# Fitting a nanobody to an Rrf2-family regulator

A binder that covers nonpolar surface sheds water favorably, but any polar group it buries needs a new partner. This site, on a BadM/Rrf2 family transcriptional regulator from Marinilabiliaceae, posed both problems at once: tryptophan, proline and leucine lay among charged side chains and backbone groups. All structures and binding effects here were computed rather than measured, and may be mistaken.

Target sequence: MKFSKRVYYGLVFLMQLHYTWPSYKTVKELAESDGLPHKFLEGIAADLRKGGFIDVKRGSMGGYRLAKTLKEISLLDVILCLEVDWGHNEKIETREVNASDKQMIITEFLNDTSESIKKVLSEIFLDSLPQRYSGDDSIMYYI

Starting nanobody: QVQLQESGGGLVQAGGSLRLSCAASGNIYLFTPAGWYRQAPGKEREFVAAINYNGDTEYADSVKGRFTISRDNAKNTVYLQMNSLKPEDTAVYYCASPRGDYWGQGTQVTVSS

The two are predicted to dock like this:
């Protein structure tokens, strides 16, 4: 299984906004801190905003910040928000008026399998990311 | 895992001041950003103030201008300076990650009229 570049950088972006909360940060500021392509992140931020994951503030002191906590965001939520085709392309479109019984059974089998995968992803929440820091963490390394 | 220890609560007359402290130990990535919440008897816990590692802050409207959150990153300690206290500020004050995953035991603040 391969996660897309959009999902990868979307997760990086959300994690950055976790640590900069309560500040609003621009895409430029966040792209520079991790050496990320600014224009690519603008598209990700727009989709995350439409999905309700982040709030926007206009003006010279504006930018983005989390609208939800990391524990309220599942990995599935991010994937469905950022991957236009992922949820729609999982449905098998082999349903025809005259589909055979075997084709109908295979379609149902694959759709059920896809729903099981979605369920696993829906149970993985982003608050597990800060928990992955290990060892003696009495001093934070620069964010 | 992070452990949070509050101190500095007590009884104070209206118009007085208190300073709360919260010392964190363990995985400090779980305590940044940090914050203060409060819960009065019979009410839901409410946001008071938050601060991130860089010192950026936010306050509930009810405490703006009266309360100041600060942090000492070398000590992993967060402070809440509470000035011009009112009886409606009476509550148990909790140090917490502002996202709600880790909480201290709370410290009582009582403001008498």
């Amino acid at each position: 299984m391969k996660f897309s570049k959009r999902v990868y950088y979307g997760l990086v972006f959300l994690m950055q906004l976790h640590y900069t909360w309560p500040s609003y940060k621009t895409v430029k500021e966040l792209a520079e801190s991790d050496g990320l392509p600014h224009k690519f992140l603008e598209g990700i931020a727009a989709d995350l905003r439409k999905g309700g994951f982040i709030d926007v503030k206009r003006g010279s002191m504006g930018g983005y910040r989390l609208a939800k906590t990391l524990k309220e965001i599942s990995l599935l939520d991010v994937i469905l928000c950022l991957e236009v085709d992922w949820g729609h392309n999982e449905k098998i479109e082999t349903r025809e008026v005259n589909a055979s019984d075997k084709q109908m059974i295979i379609t149902e089998f694959l759709n059920d399998t896809s729903e099981s995968i979605k369920k696993v992803l829906s149970e993985i929440f982003l608050d597990s990311l800060p928990q992955r820091y290990s060892g003696d963490d009495s001093i934070m390394y620069y964010i | 895992q992070v452990q949070l220890q509050e101190s500095g609560g007590g009884l104070v007359q209206a118009g007085g001041s208190l300073r709360l402290s919260c010392a964190a130990s363990g995985n400090i990535y779980l305590f940044t950003p940090a914050g203060w919440y409060r819960q009065a008897p019979g009410k839901e816990r409410e946001f008071v103030a938050a601060i991130n590692y860089n010192g950026d802050t936010e306050y509930a409207d009810s405490v703006k201008g009266r309360f100041t959150i600060s942090r000492d990153n070398a000590k992993n300690t967060v402070y809440l300076q509470m000035n011009s206290l009112k009886p409606e500020d009476t509550a148990v004050y909790y140090c917490a990650s502002p996202r709600g995953d880790y909480w201290g035991q709370g410290t009582q603040v009582t403001v008498s009229s």

Numbering runs sequentially along each chain, without an antibody scheme. Every mutation was made in the binder and compared with the template, the best design up to that step.

## CDR3 and the neighboring loops

The first step combined Y53R in CDR2 with R99I in CDR3. Y53 had rested against target M140, and R99 against target W21 and T69. The variant brought no predicted gain or loss, so the template stayed. R53 still touched M140, while I99 lay against target H18, D127 and P130. In CDR1, Y29 gained contact with target I143 but lost a backbone hydrogen bond, and I28 left target S138 and I139. These changes may have cancelled out.

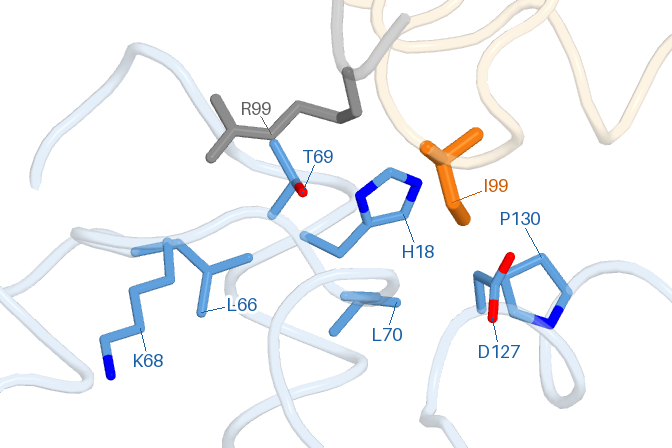
R99I near target H18, D127 and P130, with the old side chain in gray, the new one in orange and target residues in blue. Each close-up shows one of several predicted models, with close polar atoms joined by dashes; some don't hold up in repeat predictions, and the text doesn't count them.

Y53R was next paired with P98N, replacing a CDR3 proline that lay on target W21. Introduced together, they improved the predicted affinity and entered the template. N98 contacted target H18 and T69, binder N52 gained a hydrogen bond to the W21 backbone, and R53 had no lasting partner. The same CDR1 contacts were lost as before. Unlike proline, asparagine has a backbone NH and more freedom, which may have let CDR3 settle, though P98N was never tested alone.

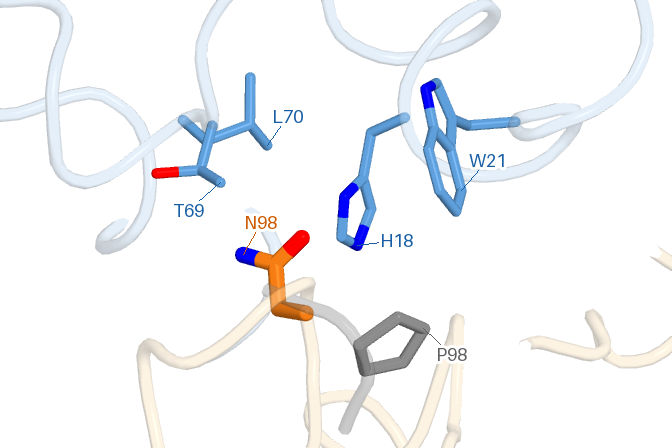
P98N with target H18, W21, T69 and L70.

P33N, R99I and D101A followed. P33 in CDR1 touched target W21; R99 touched W21 and T69 and hydrogen-bonded to the target K68 backbone; D101 hydrogen-bonded to T69 and lay against target K71. The modelled interface was better than the template's, and all three were carried forward. N33 stayed on W21, A101 stayed on T69 and K71, and I99 packed against W21, K68, T69 and target L66. Binder T32 also gained a hydrogen bond to target H18. Isoleucine plausibly suited this partly nonpolar patch, but the credit belonged to the set: R99I had sat differently in the first step.

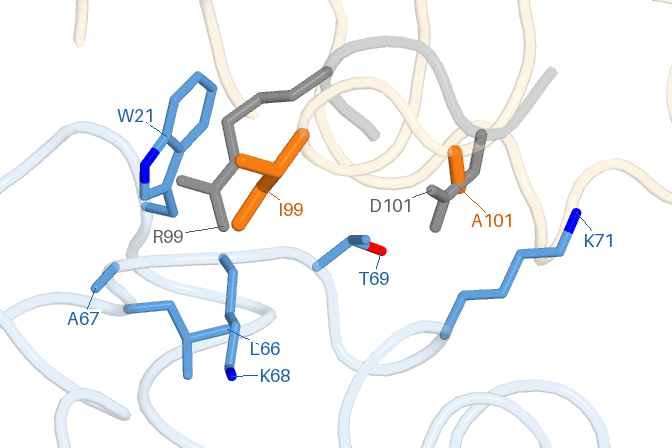
R99I and D101A with target W21, L66, K68, T69 and K71.

## CDR2 and the target's T20–S23 stretch

The next step made I51Y, N52A and A101P. I51 only grazed target P22, N52 hydrogen-bonded to the backbone of target T20 and W21, and A101 met target T69 and K71. The variant was dropped, with far worse predicted binding. No reliable bound structure emerged. Alanine could not supply the N52 side-chain hydrogen bonds, a plausible cause, although the tyrosine or proline could also have distorted the binder.

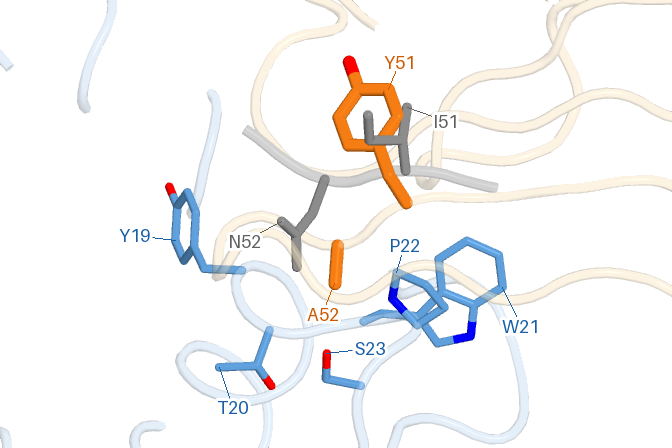
N52A and I51Y beside target Y19 to S23, with the variant laid onto the earlier design's pose.

N52E, T57D and E58A again replaced N52, along with a threonine that brushed target P22 and a glutamate that formed a salt bridge with target R65. Together they severely compromised the predicted affinity and were discarded. The binder could not be placed with confidence. Glutamate lacks asparagine's side-chain hydrogen-bond donor and alanine cannot pair with arginine, so two polar anchors may have gone at once.

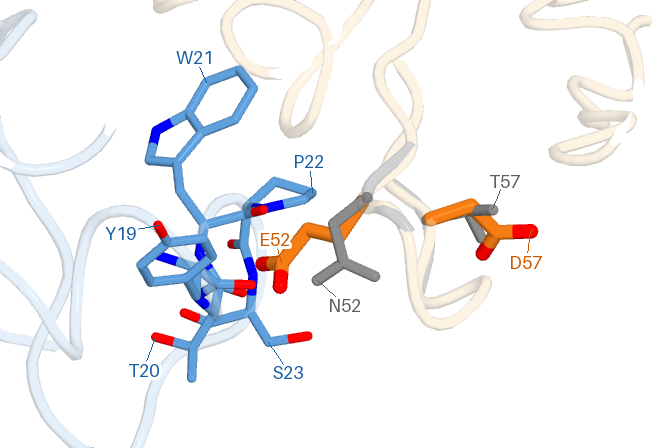
N52E and T57D beside target Y19 to S23, with the variant superimposed on the earlier design's pose.

I51D and A101V changed the isoleucine at the edge of target P22 and the alanine on target T69 and K71. The computed interface fell far below the template's, leaving no trustworthy pose, and neither was kept. Position 51 usually faces into the nanobody fold, where a charge would be costly; valine may also have crowded the target.

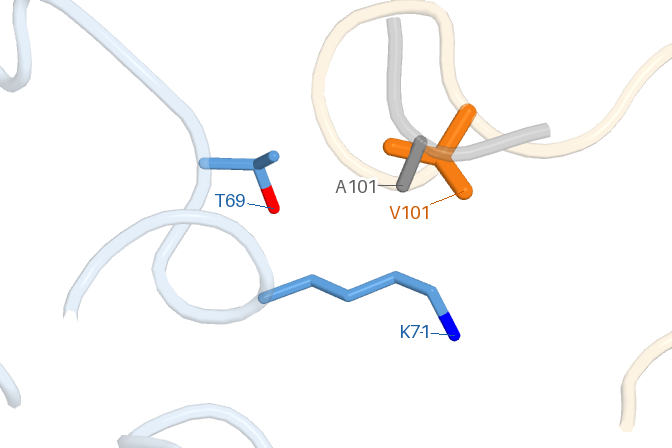
A101V with target T69 and K71.

## The edges of the interface

Y29D removed a CDR1 ring that lay on target Y133, while E58D shortened the acid contacting target P22 and R65. The variant was predicted to bind better and became the template. D29 only skimmed target Q131 and S134, and D58 kept both the P22 contact and the salt bridge. The contacts did not explain the gain, though they suggested that the ring was dispensable.

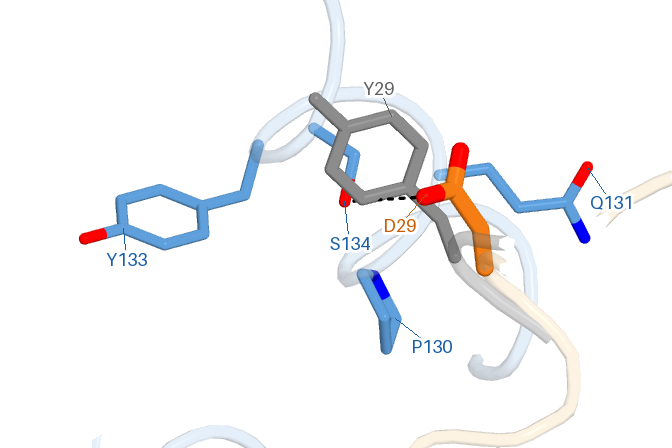
Y29D with target P130, Q131, Y133 and S134.

D29W and I99L then replaced that lightly engaged aspartate and the isoleucine on target W21, L66, K68 and T69. In the binder, the pair lowered the predicted affinity and was set aside. Yet W29 spread over target Y133, S134, D136 and M140, and L99 kept all of isoleucine's partners. More contact was not enough; perhaps the bulky ring or leucine's different branching fitted less comfortably.

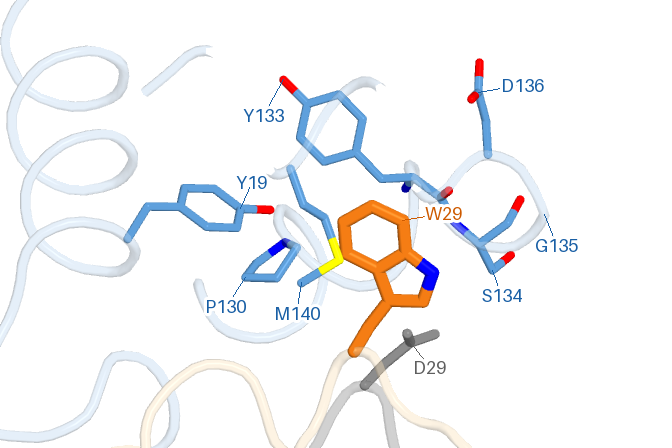
D29W with target Y133, S134, D136 and M140.

I28T in CDR1 and N54V in CDR2 altered two residues without persistent target partners. The modelled interface was about equal to the template's, which stood. T28 remained free and V54 just reached target I143, with small gains and losses elsewhere. Both positions were probably too peripheral to matter much.

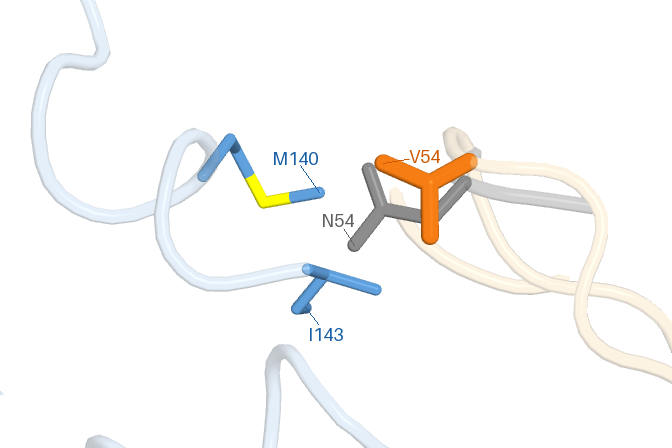
N54V with target M140 and I143.

## The surface around target H18 and W21

N98M and Y102F came next, both in CDR3. N98 touched target H18 and made a backbone hydrogen bond to target T69, while Y102 leaned on target K71. The variant was predicted to bind far worse and was dropped. Its position on the target was uncertain. Both mutations removed polar side-chain groups, which may have helped shape the loop or suited this polar neighborhood.

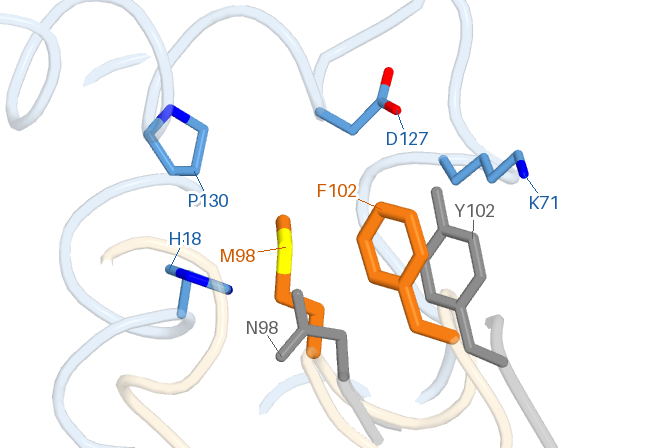
N98M and Y102F with target H18, K71, D127 and P130.

N33Y and I99R changed two residues that both lay on target W21. Their introduction sharply reduced the predicted affinity, and the template was retained. No convincing complex formed in the model. Arginine had been accommodated at 99 in earlier designs, so suspicion fell on tyrosine's bulk, or on arginine no longer suiting the altered loops.

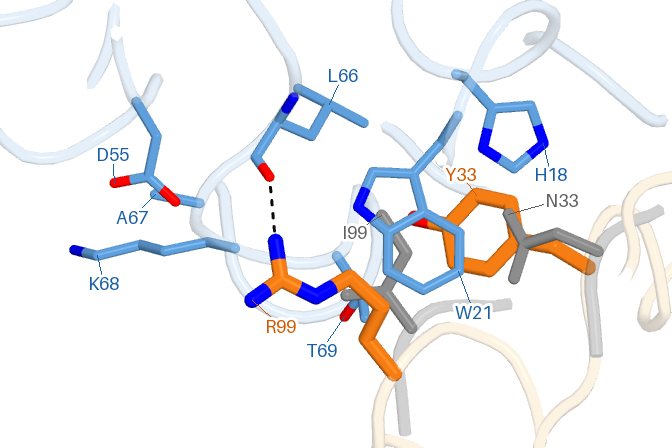
I99R and N33Y with target H18, W21, L66, K68 and T69.

A50R and I99Q replaced the CDR2 alanine against target W21 and P22, and again the isoleucine beside target L66. The predicted interface was much poorer than the template's, so both were rejected. There was no dependable pose to inspect. Arginine probably needed more room than alanine's site offered, and glutamine would have put a polar amide against nonpolar surface.

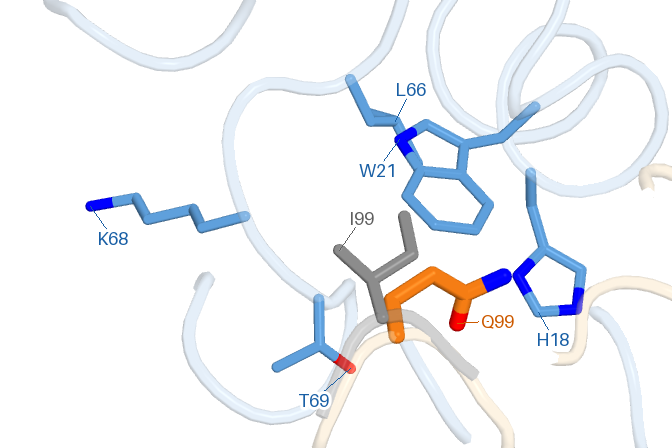
I99Q with target H18, W21, L66, K68 and T69, the variant laid onto the earlier design's pose.

L30I, A50Q and D58Y changed a leucine touching target Q131, the same alanine, and the aspartate paired with target R65. This variant was dropped for far weaker predicted binding, with no clear placement on the target. Crowding near W21 and removal of the salt bridge were both reasonable explanations.

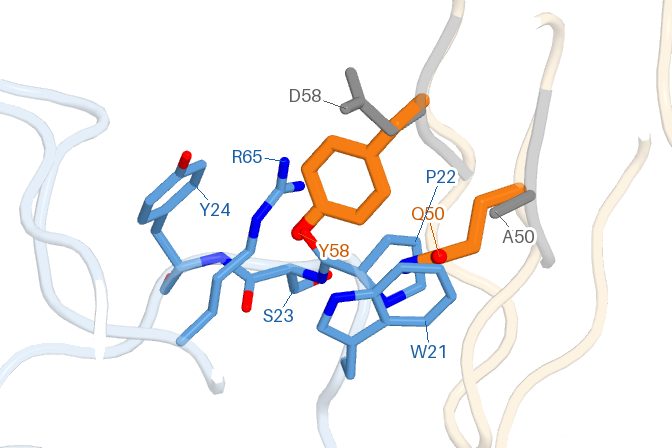
D58Y and A50Q with target W21, P22, S23 and R65, the variant overlaid on the earlier design's pose.

## The target's K71 side and the flanking contacts

I99F and Y102D changed the isoleucine on target W21, L66, K68 and T69, and the tyrosine on target K71. The pair weakened the predicted affinity and was not adopted. F99 kept those partners and added target A67, but D102 made no stable contact, and binder A101 lost T69. An opposite charge apparently did not replace a ring lying along the lysine, although phenylalanine's size may have contributed.

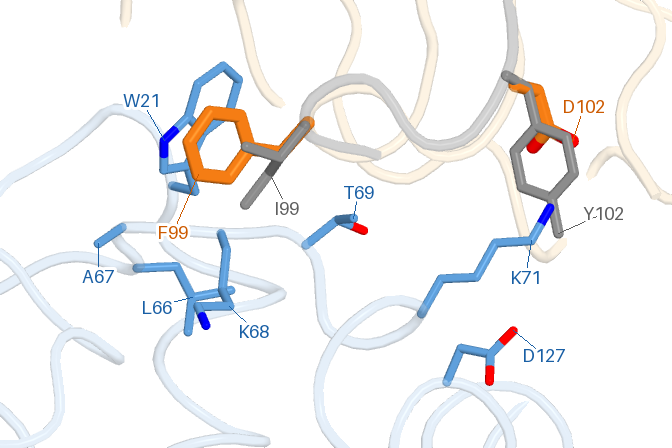
I99F and Y102D with target W21, L66, A67, K68, T69 and K71.

N27D, D29H and A101V involved two CDR1 residues that grazed target Q131, and the alanine on target T69 and K71. The computed interface was far worse than the template's, and the set was discarded. D27 had no regular partner, while H29 contacted target Y133 and hydrogen-bonded to the target S134 backbone. V101 held only K71, binder I99 lost target K68, and binder Y102 lost K71. Valine may have pushed CDR3 outward, consistent with the earlier A101V result, though it was never isolated.

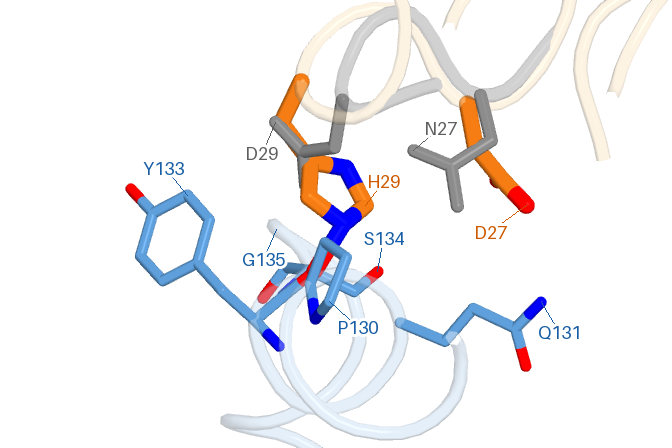
D29H and N27D with target Q131, Y133 and S134, the old binder laid onto the new pose.

I99V and Y102H put smaller side chains at the positions facing target L66 and K71. With both in place, the predicted affinity declined, and the template stayed. V99 no longer reached L66 and H102 scarcely met K71, suggesting that one or both were too short.

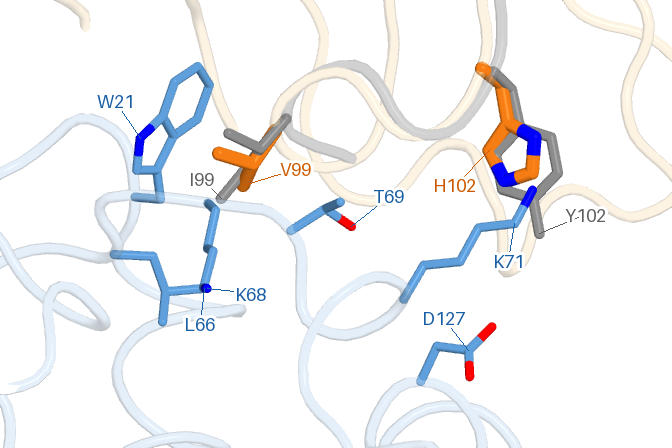
I99V and Y102H with target W21, L66, K68, T69 and K71.

A50I and T57V changed the alanine on target W21 and P22 and the threonine at the edge of P22. The variant was predicted to bind far worse and was dropped. It yielded no credible bound structure. Charged, polar and nonpolar replacements at 50 had now all fared badly, pointing to size as the problem, although each came with other mutations.

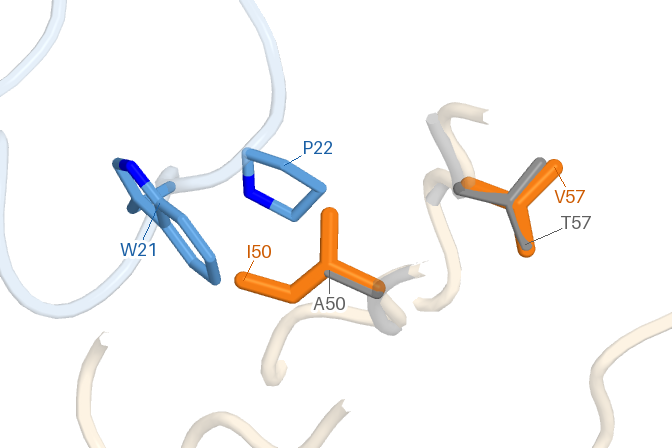
A50I and T57V with target W21 and P22, the variant placed on the earlier design's pose.

## What the target asks of a binder

The best design carried Y29D, P33N, Y53R, E58D, P98N, R99I and D101A. It was predicted to bind far better than the starting nanobody, with moderate confidence in the modelled interface.

Final sequence: QVQLQESGGGLVQAGGSLRLSCAASGNIDLFTNAGWYRQAPGKEREFVAAINRNGDTDYADSVKGRFTISRDNAKNTVYLQMNSLKPEDTAVYYCASNIGAYWGQGTQVTVSS

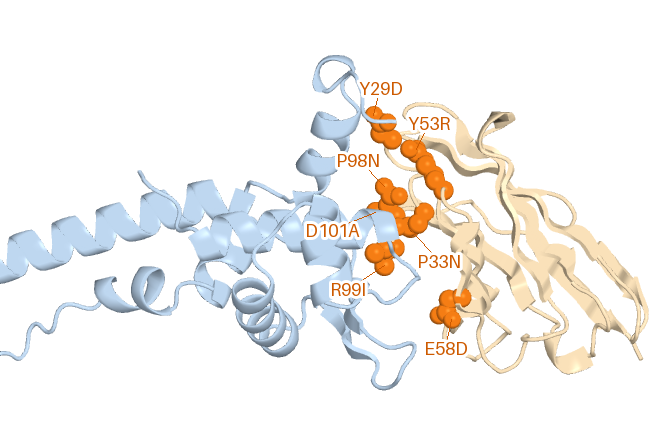
The whole final complex, with the target in pale blue, the binder in pale orange and side chains that differ from the start as orange spheres.

The predictions favored a close fit around target W21 and P22, using a small alanine at binder position 50, a compact asparagine at 33 and isoleucine at 99, which also reached target L66. Polar contacts framed this center: binder N52 bonded to the target's T20 and W21 backbone, an acid at 58 paired with target R65, and binder T32 and N98 met target H18. Along target T69 and K71, the preferred designs had alanine at 101 and tyrosine at 102.

The predictions argued against enlarging positions 33, 50 or 101, giving up N52 or the acid at 58, replacing I51, or adding rings at 29 merely to gain contact. Because mutations always came in groups, these preferences remain inferences, firmest where several different substitutions pointed the same way.